**Biochemist:** Which surface does this nanobody cover? The target is the FAD-binding domain of a probable flavin reductase from Aliivibrio fischeri.

Target: MIVDGRVSKIVLASIKNNIYKVFITVNSPIKFIAGQFVMVTINGKKCPFSIANCPTKNHEIELHIGSSNKDCSLDIIEYFVDALVEEVAIELDAPHGNAWLR

Starting nanobody: QVQLVESGGGLVQAGGSLRLSCAASRRFFIIVFMAWFRQAPGKEREFVAKIRSYTGRTTYGDSVKGRFTISRDKGKNTVYLQMDSLKPEDTAVYYCAALGVLLTVEELEETYYWGQGTQVTVSS

The predicted pose of the binder on its target:
């Protein structure tokens, strides 16, 4: 399912591990369960991001950058920063994954 | 504090070439775009070229279009300005500028940054 979102905040989560938190306000609620992820196309690559917030907050999506997308970390953060500064919508393909199989 | 450092300026004869570089080095500083401006004595600062970090899109001032090329080294936060077919009218102090954000645990800080400039002199 494709949902439009707007990046509302980016913060540094871990200096040591180069992990960032990206907060995205979505225009339509995403029904998901813990352990599911979103797909975002960045520089022509489909990048998965675990949905880090509680499913009960389904109008805001929190993503952690750097935990599972090692090969494109500079492109990923530049993408989200560009989207925040330019105040443009991004597309989220969500939800994905089967949390009970973890 | 973030600093932009220009290099590559100098004296060159008309028709010649120079390549300027500008480097920014700081962790958690994310550049949105980098740009070159120039200022000749007694004139207002003039836009020369801009490159956006994520898209790589470039924009040029009318007076340099087709002669100057801006490019970026993604791995080093370094931008270059290749200046070809130089004219005496290109004589100026060239400034590197960036729009960037510094990520912190508390908030994002968005600010424009400027270098100290490098002199380019084109003789007849």
């Amino acid at each position: 399912m494709i949902v439009d979102g707007r990046v509302s905040k980016i913060v540094l989560a871990s200096i040591k591990n180069n992990i960032y938190k990206v907060f995205i306000t979505v225009n339509s609620p995403i029904k998901f369960i813990a352990g599911q992820f979103v797909m975002v196309t960045i520089n022509g690559k489909k990048c998965p991001f675990s949905i880090a917030n509680c499913p009960t907050k389904n109008h805001e999506i929190e993503l952690h950058i750097g935990s599972s997308n090692k090969d494109c970390s500079l492109d990923i953060i530049e993408y989200f920063v560009d989207a925040l500064v330019e105040e443009v919508a991004i597309e989220l393909d969500a939800p994905h994954g089967n949390a009970w199989l973890r | 504090q973030v600093q932009l450092v220009e290099s590559g300026g100098g004296l060159v004869q008309a028709g010649g070439s120079l390549r300027l570089s500008c480097a920014a080095s700081r962790r958690f500083f994310i550049i949105v775009f980098m740009a070159w401006f120039r200022q000749a004595p007694g004139k207002e600062r003039e836009f020369v070229a801009k490159i956006r970090s994520y898209t790589g899109r470039t924009t040029y001032g009318d007076s340099v279009k087709g002669r100057f090329t801006i490019s970026r080294d993604k791995g080093k936060n370094t931008v270059y300005l290749q200046m070809d077919s130089l004219k005496p009218e290109d004589t100026a102090v060239y400034y590197c500028a960036a729009l960037g954000v510094l990520l912190t645990v508390e908030e994002l800080e968005e600010t424009y940054y400027w270098g100290q400039g490098t002199q380019v002199t084109v003789s007849s």

**Structural biologist:** It covers a helical stretch, where the target's hydrophobic I77, V81 and V85 lie among acidic D75, E78, D82 and E86, and neighboring strands bearing I10, L12 and Y20. Numbering is sequential along each chain, without an antibody scheme. All structures and outcomes here are computed, and none is measured.

**Biochemist:** What does V101I do in the binder's CDR3?

**Structural biologist:** Computed binding goes down. V101 rests against the target's V81, and the mutant cannot be placed reliably. That spot may lack room for an extra carbon.

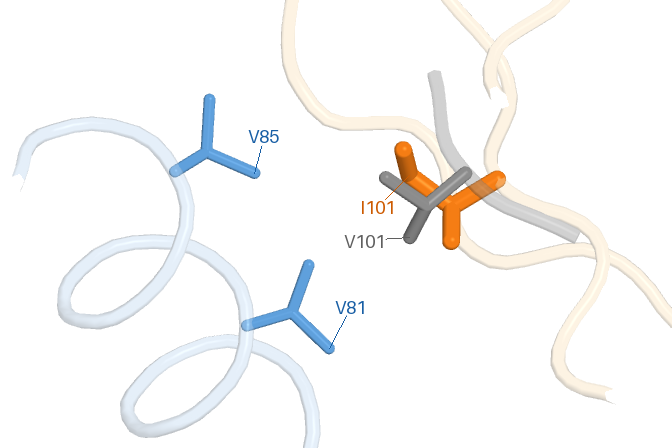
V101I near target V81 and V85, with the old side chain gray, the new one orange and target residues blue. Dashes in these pictures mark polar contacts in a single prediction; the text counts only contacts that most of the models share.

**Biochemist:** What about F28I in CDR1 with L99E in CDR3?

**Structural biologist:** Predicted affinity decreases. F28 lies against the target's L12, I15 and Y20, while L99 grazes its V85. No dependable arrangement emerges for the mutant, so either losing the ring or adding a charge could be responsible.

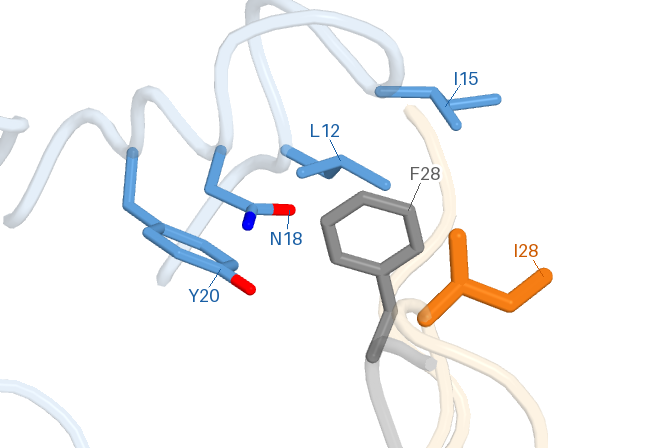
F28I beside target L12, I15, N18 and Y20.

**Biochemist:** And L103I in CDR3?

**Structural biologist:** The modelled interface improves greatly. Leucine contacts the target's I10, Y20 and I77; isoleucine keeps I10 and Y20 and trades I77 for V11 and L12. Branching nearer the backbone seems to suit the strand surface. Elsewhere, binder K50 gains a salt bridge to E86, and binder I30 leaves E78. This mutant becomes the template, the design that further edits build on.

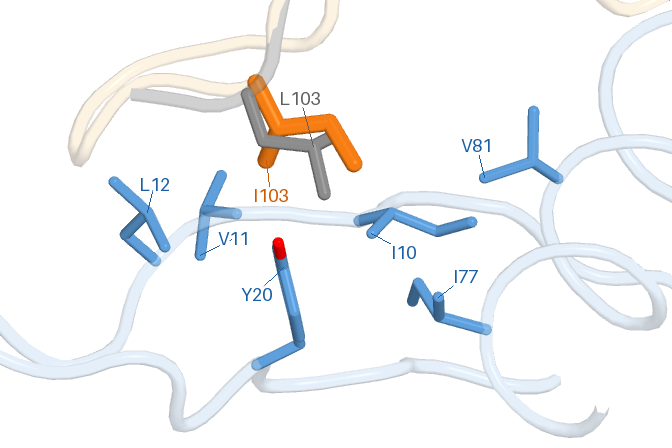
L103I among target I10, V11, L12, Y20, I77 and V81.

**Biochemist:** How do V32W in CDR1 and T104Y in CDR3 fare?

**Structural biologist:** The mutant is far inferior by the score. In the template, V32 touches the target's V85, and T104 makes a backbone-to-backbone hydrogen bond with its L12. Either aromatic replacement might crowd these close contacts, but the mutant's position is too uncertain to tell.

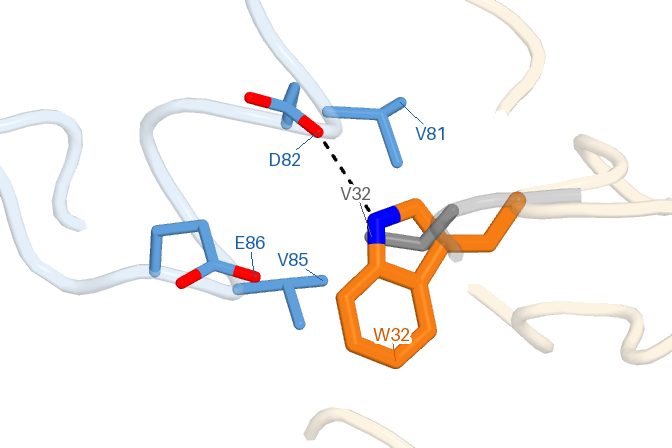
V32W near target V81, D82, V85 and E86.

**Biochemist:** What happens with Y54V in CDR2?

**Structural biologist:** Predicted affinity holds about level, and the template stays. Valine keeps the tyrosine's packing against target E78, Y79 and D82, but gives up D75 and a hydrogen bond to the backbone of N43. The binder's K50 salt bridge also goes. Contacts gained by its R27 and F28 with target I15, N18 and L12 may compensate.

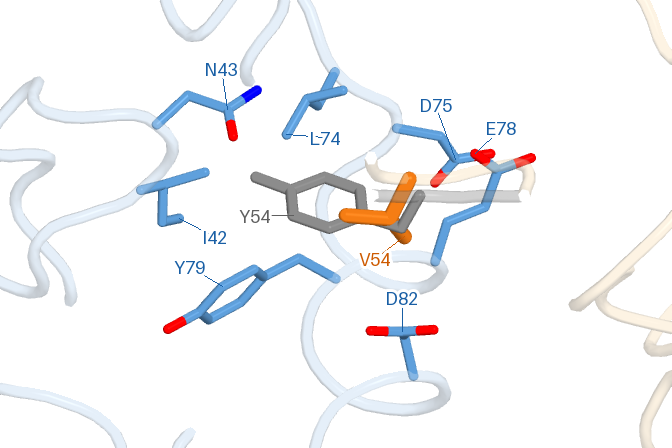
Y54V with target N43, D75, E78, Y79 and D82.

**Biochemist:** Suppose CDR2 takes R52W and Y54E together.

**Structural biologist:** The predicted effect is negative. Tryptophan lies against the target's V85 and E86 but cannot replace the salt bridge from R52 to D82. E54 loses the hydrogen bond to target N43 and puts negative charge near E78. Either could hurt on this acidic helix, despite new salt bridges from binder R26 and R57.

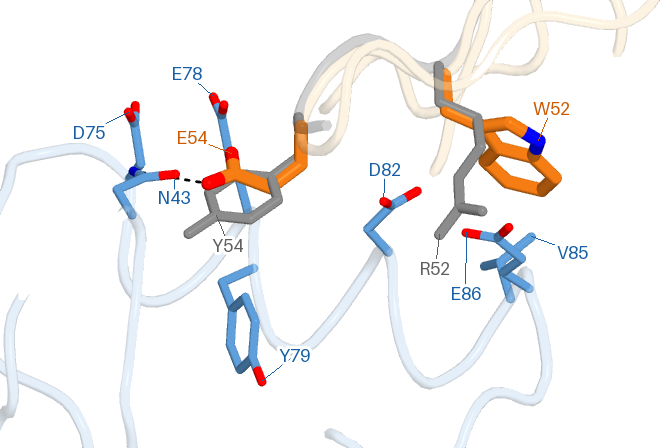
R52W and Y54E facing target E78, Y79, D82, V85 and E86.

**Biochemist:** Back in CDR3, what does I103Y do?

**Structural biologist:** Computed binding goes down sharply. Isoleucine nestles among the target's I10, V11, L12 and Y20, whereas tyrosine yields no convincing complex. Its long ring and hydroxyl probably fit this patch poorly.

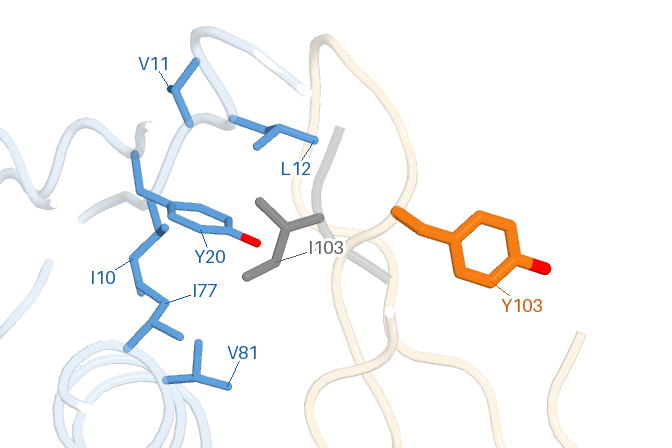
I103Y among target I10, V11, L12 and Y20.

**Biochemist:** And Y54D alone?

**Structural biologist:** The modelled interface deteriorates badly, leaving the binder's placement unclear. Y54 lies against the target's D75, E78 and D82, so aspartate would face like charges. Since valine is tolerated here, repulsion is a likelier cause than loss of the ring.

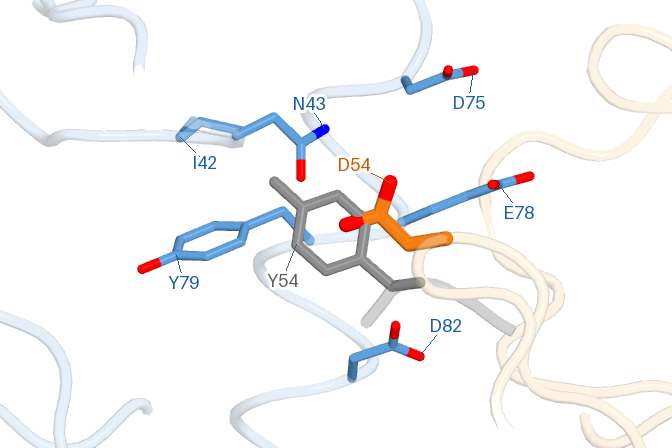
Y54D near target N43, D75, E78, Y79 and D82.

**Biochemist:** What comes of I30N in CDR1 with K50R in CDR2?

**Structural biologist:** Predicted affinity decreases. I30 makes hydrophobic contact with the target's I77 and V81, which polar asparagine only brushes. Arginine keeps the charge of K50 but loses its salt bridge to target E86. Either loss could account for the result.

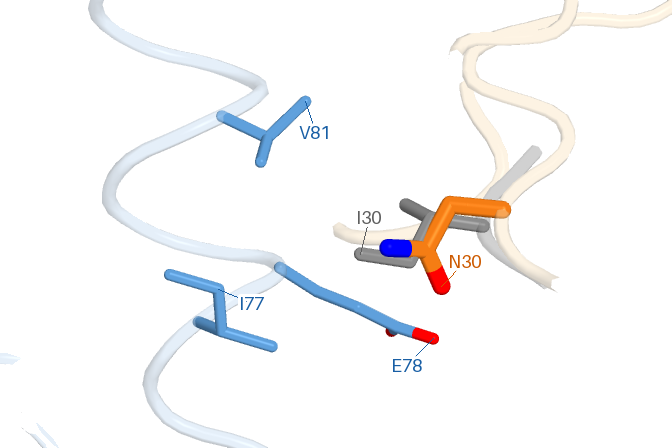
I30N beside target I77, E78 and V81.

**Biochemist:** How about E107G and E110R, both in CDR3?

**Structural biologist:** Computed binding goes up substantially, and this mutant becomes the template. Direct contacts explain little: before and after, position 107 only skims the target's I10 and V11, and 110 stays at the fringe of its V85. Removing negative charge may help against an acidic target, or glycine may let the loop settle differently. Binder I103 now also reaches I77 and V81, although I30 loses I77 and V105 loses I15.

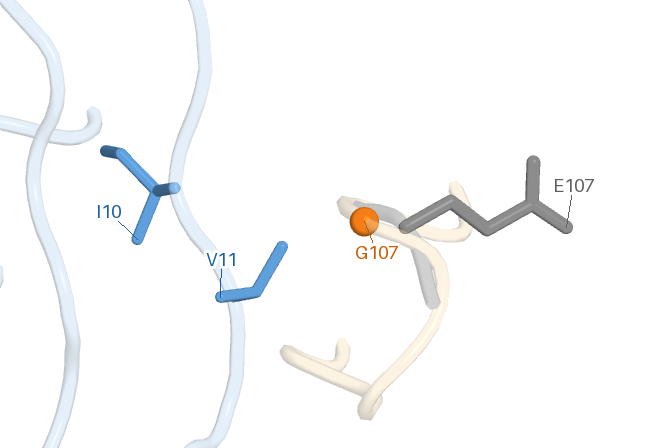
E107G next to target I10 and V11.

**Biochemist:** What do R26Y in CDR1 and R110S do?

**Structural biologist:** The predicted effect is neutral, so neither is kept. Position 26 has no lasting target contact with either side chain, and serine gives up only a glancing touch on the target's L84 and V85. Arginine at 110 appears dispensable.

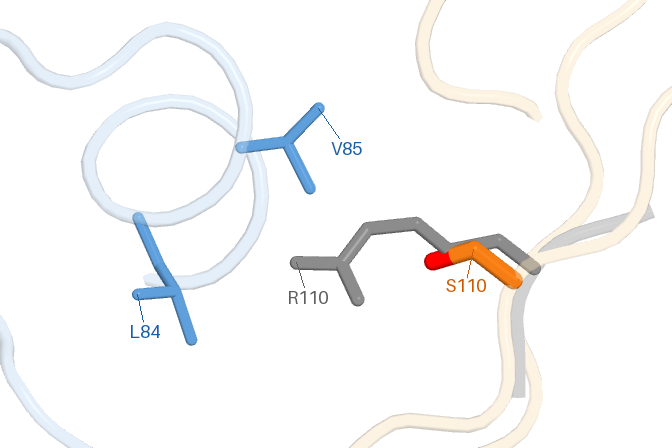
R110S near target L84 and V85.

**Biochemist:** And F33T in CDR1 with Y54S?

**Structural biologist:** That mutant is inferior by the score. Y54 spreads across the target's I42, N43, D75, E78, Y79 and D82, while serine reaches only D82, with a hydrogen bond. Threonine loses the faint contact of F33 with target E86, and the K50 salt bridge disappears. Reduced packing at 54 is a plausible cause, but F33 may also support the loops.

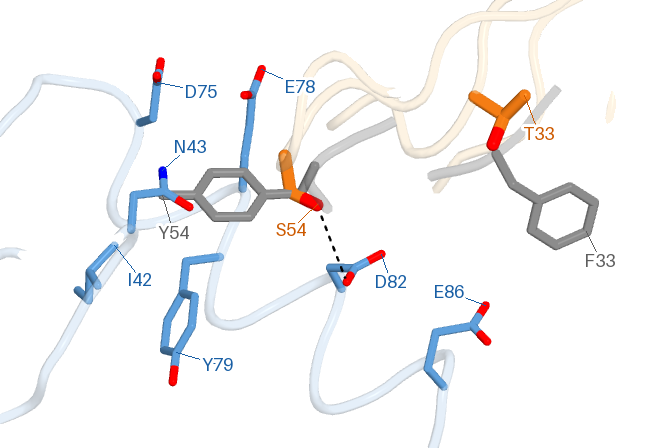
F33T and Y54S with target N43, E78, Y79, D82 and E86.

**Biochemist:** What about the neighboring edits I103M and T104V?

**Structural biologist:** Predicted affinity decreases steeply, with no trustworthy bound arrangement. In the template, I103 spans the target's strands and helix, and T104 pairs with the backbone of its L12. Flexible methionine may fill that space less well. Valine could still make the backbone bond, but lacks a hydroxyl that might steady the loop.

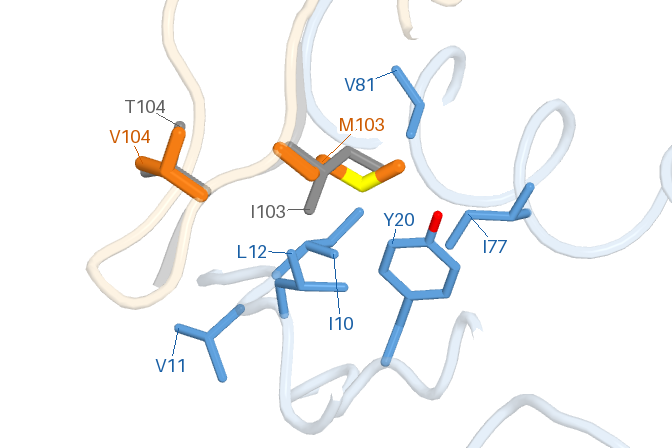
I103M and T104V by target I10, V11, L12, Y20, I77 and V81.

**Biochemist:** How does Y54V behave alongside R110E?

**Structural biologist:** Computed binding hardly moves, and the template stays. Valine again holds the target's E78, Y79 and D82, and E110 just grazes V85. This mutant differs from the earlier Y54V mutant only by E107G, yet matches a much better template. That points to E107G as the main source of the gain it shares with E110R.

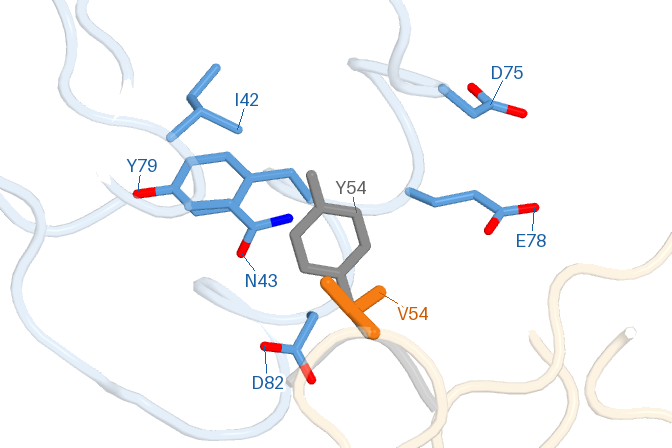
Y54V against target I42, N43, E78, Y79 and D82.

**Biochemist:** What if CDR1 carries I30Y and V32K?

**Structural biologist:** The predicted effect is strongly negative. Tyrosine keeps the contact of I30 with target E78, adds I77 and hydrogen-bonds to Y20. Lysine keeps the contact of V32 with target V85 and forms a salt bridge to E86. However, binder K50 and R52 both lose E86. K32 may displace them, though the contacts alone do not explain so large a drop.

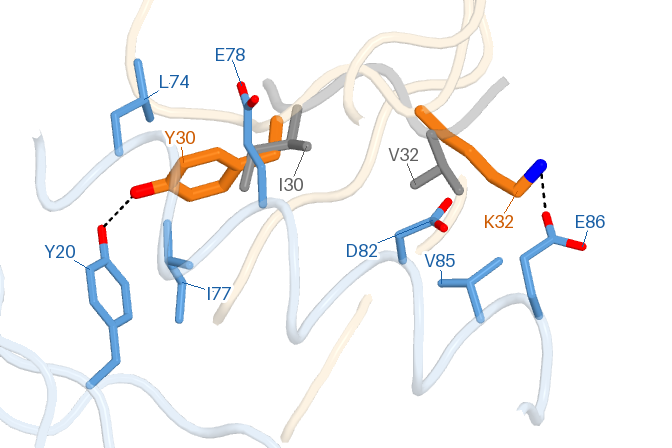
I30Y and V32K with target Y20, I77, E78, V85 and E86.

**Biochemist:** And I30L with Y54I?

**Structural biologist:** The mutant is about equal by the score and is not carried forward. Leucine retains the target's E78 and adds V81. Isoleucine covers less than tyrosine but, like valine, keeps E78, Y79 and D82. Aliphatic side chains seem adequate at both positions.

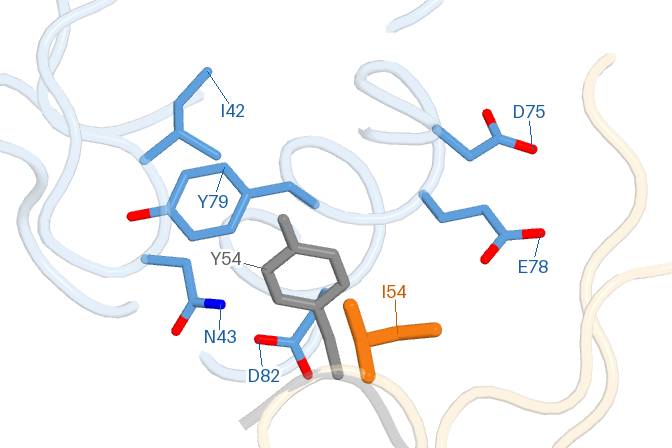
Y54I near target N43, E78, Y79 and D82.

**Biochemist:** What does T55I do in CDR2?

**Structural biologist:** Predicted affinity is essentially unchanged, so the template stands. Threonine scarcely meets the target's D82, and isoleucine only brushes D82 and N43, while binder Y54 slips off D82. Position 55 looks peripheral.

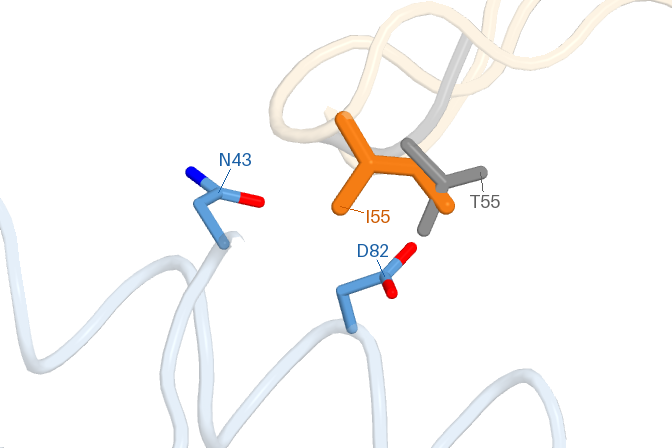
T55I beside target N43 and D82.

**Biochemist:** How do R52N and V101P fare together?

**Structural biologist:** The modelled interface deteriorates severely, and the mutant has no well-defined placement. Asparagine lacks the charge and reach with which R52 engages the target's D82 and E86. Proline may distort CDR3 where V101 meets target V81. Their separate effects are unknown.

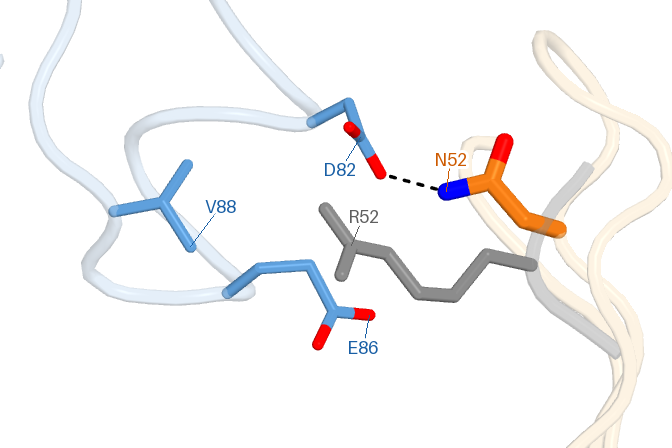
R52N near target D82, E86 and V88.

**Biochemist:** Which design is best overall?

**Structural biologist:** The template carrying L103I, E107G and E110R. Its computed binding is far above that of the starting nanobody, with moderate confidence in the predicted interface.

Final nanobody: QVQLVESGGGLVQAGGSLRLSCAASRRFFIIVFMAWFRQAPGKEREFVAKIRSYTGRTTYGDSVKGRFTISRDKGKNTVYLQMDSLKPEDTAVYYCAALGVLITVEGLERTYYWGQGTQVTVSS

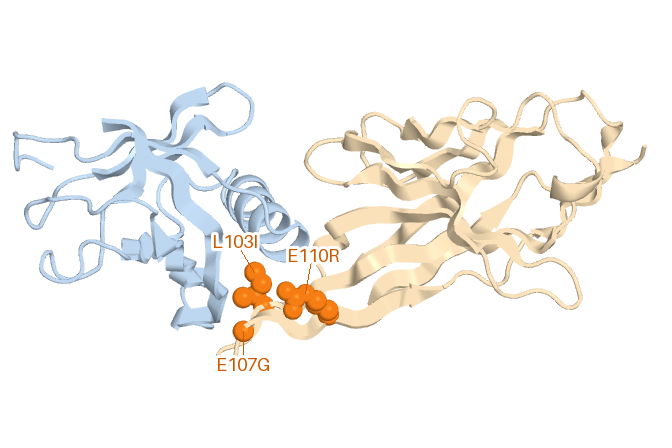
The final complex, with the target pale blue, the binder pale orange and side chains that differ from the start as orange spheres.

**Biochemist:** So what does this target want from a binder?

**Structural biologist:** The predictions favor compact hydrophobic side chains at the center: binder I103 between the target's strands and helix, V101 on V81 and V32 on V85, with the backbone of T104 paired to L12. They favor keeping positive K50 and R52 opposite the target's E86 and D82. Binder position 54 takes tyrosine, valine or isoleucine, 30 takes isoleucine or leucine, and 107 appears better as glycine than glutamate. Positions 26, 55 and 110 seem tolerant.

They argue against an acid at 54, tyrosine at 103 and even a modest enlargement at 101. Less certainly, because the evidence comes from paired edits, they also disfavor bulk or charge at 32, small polar residues at 30 or 54, and replacing R52.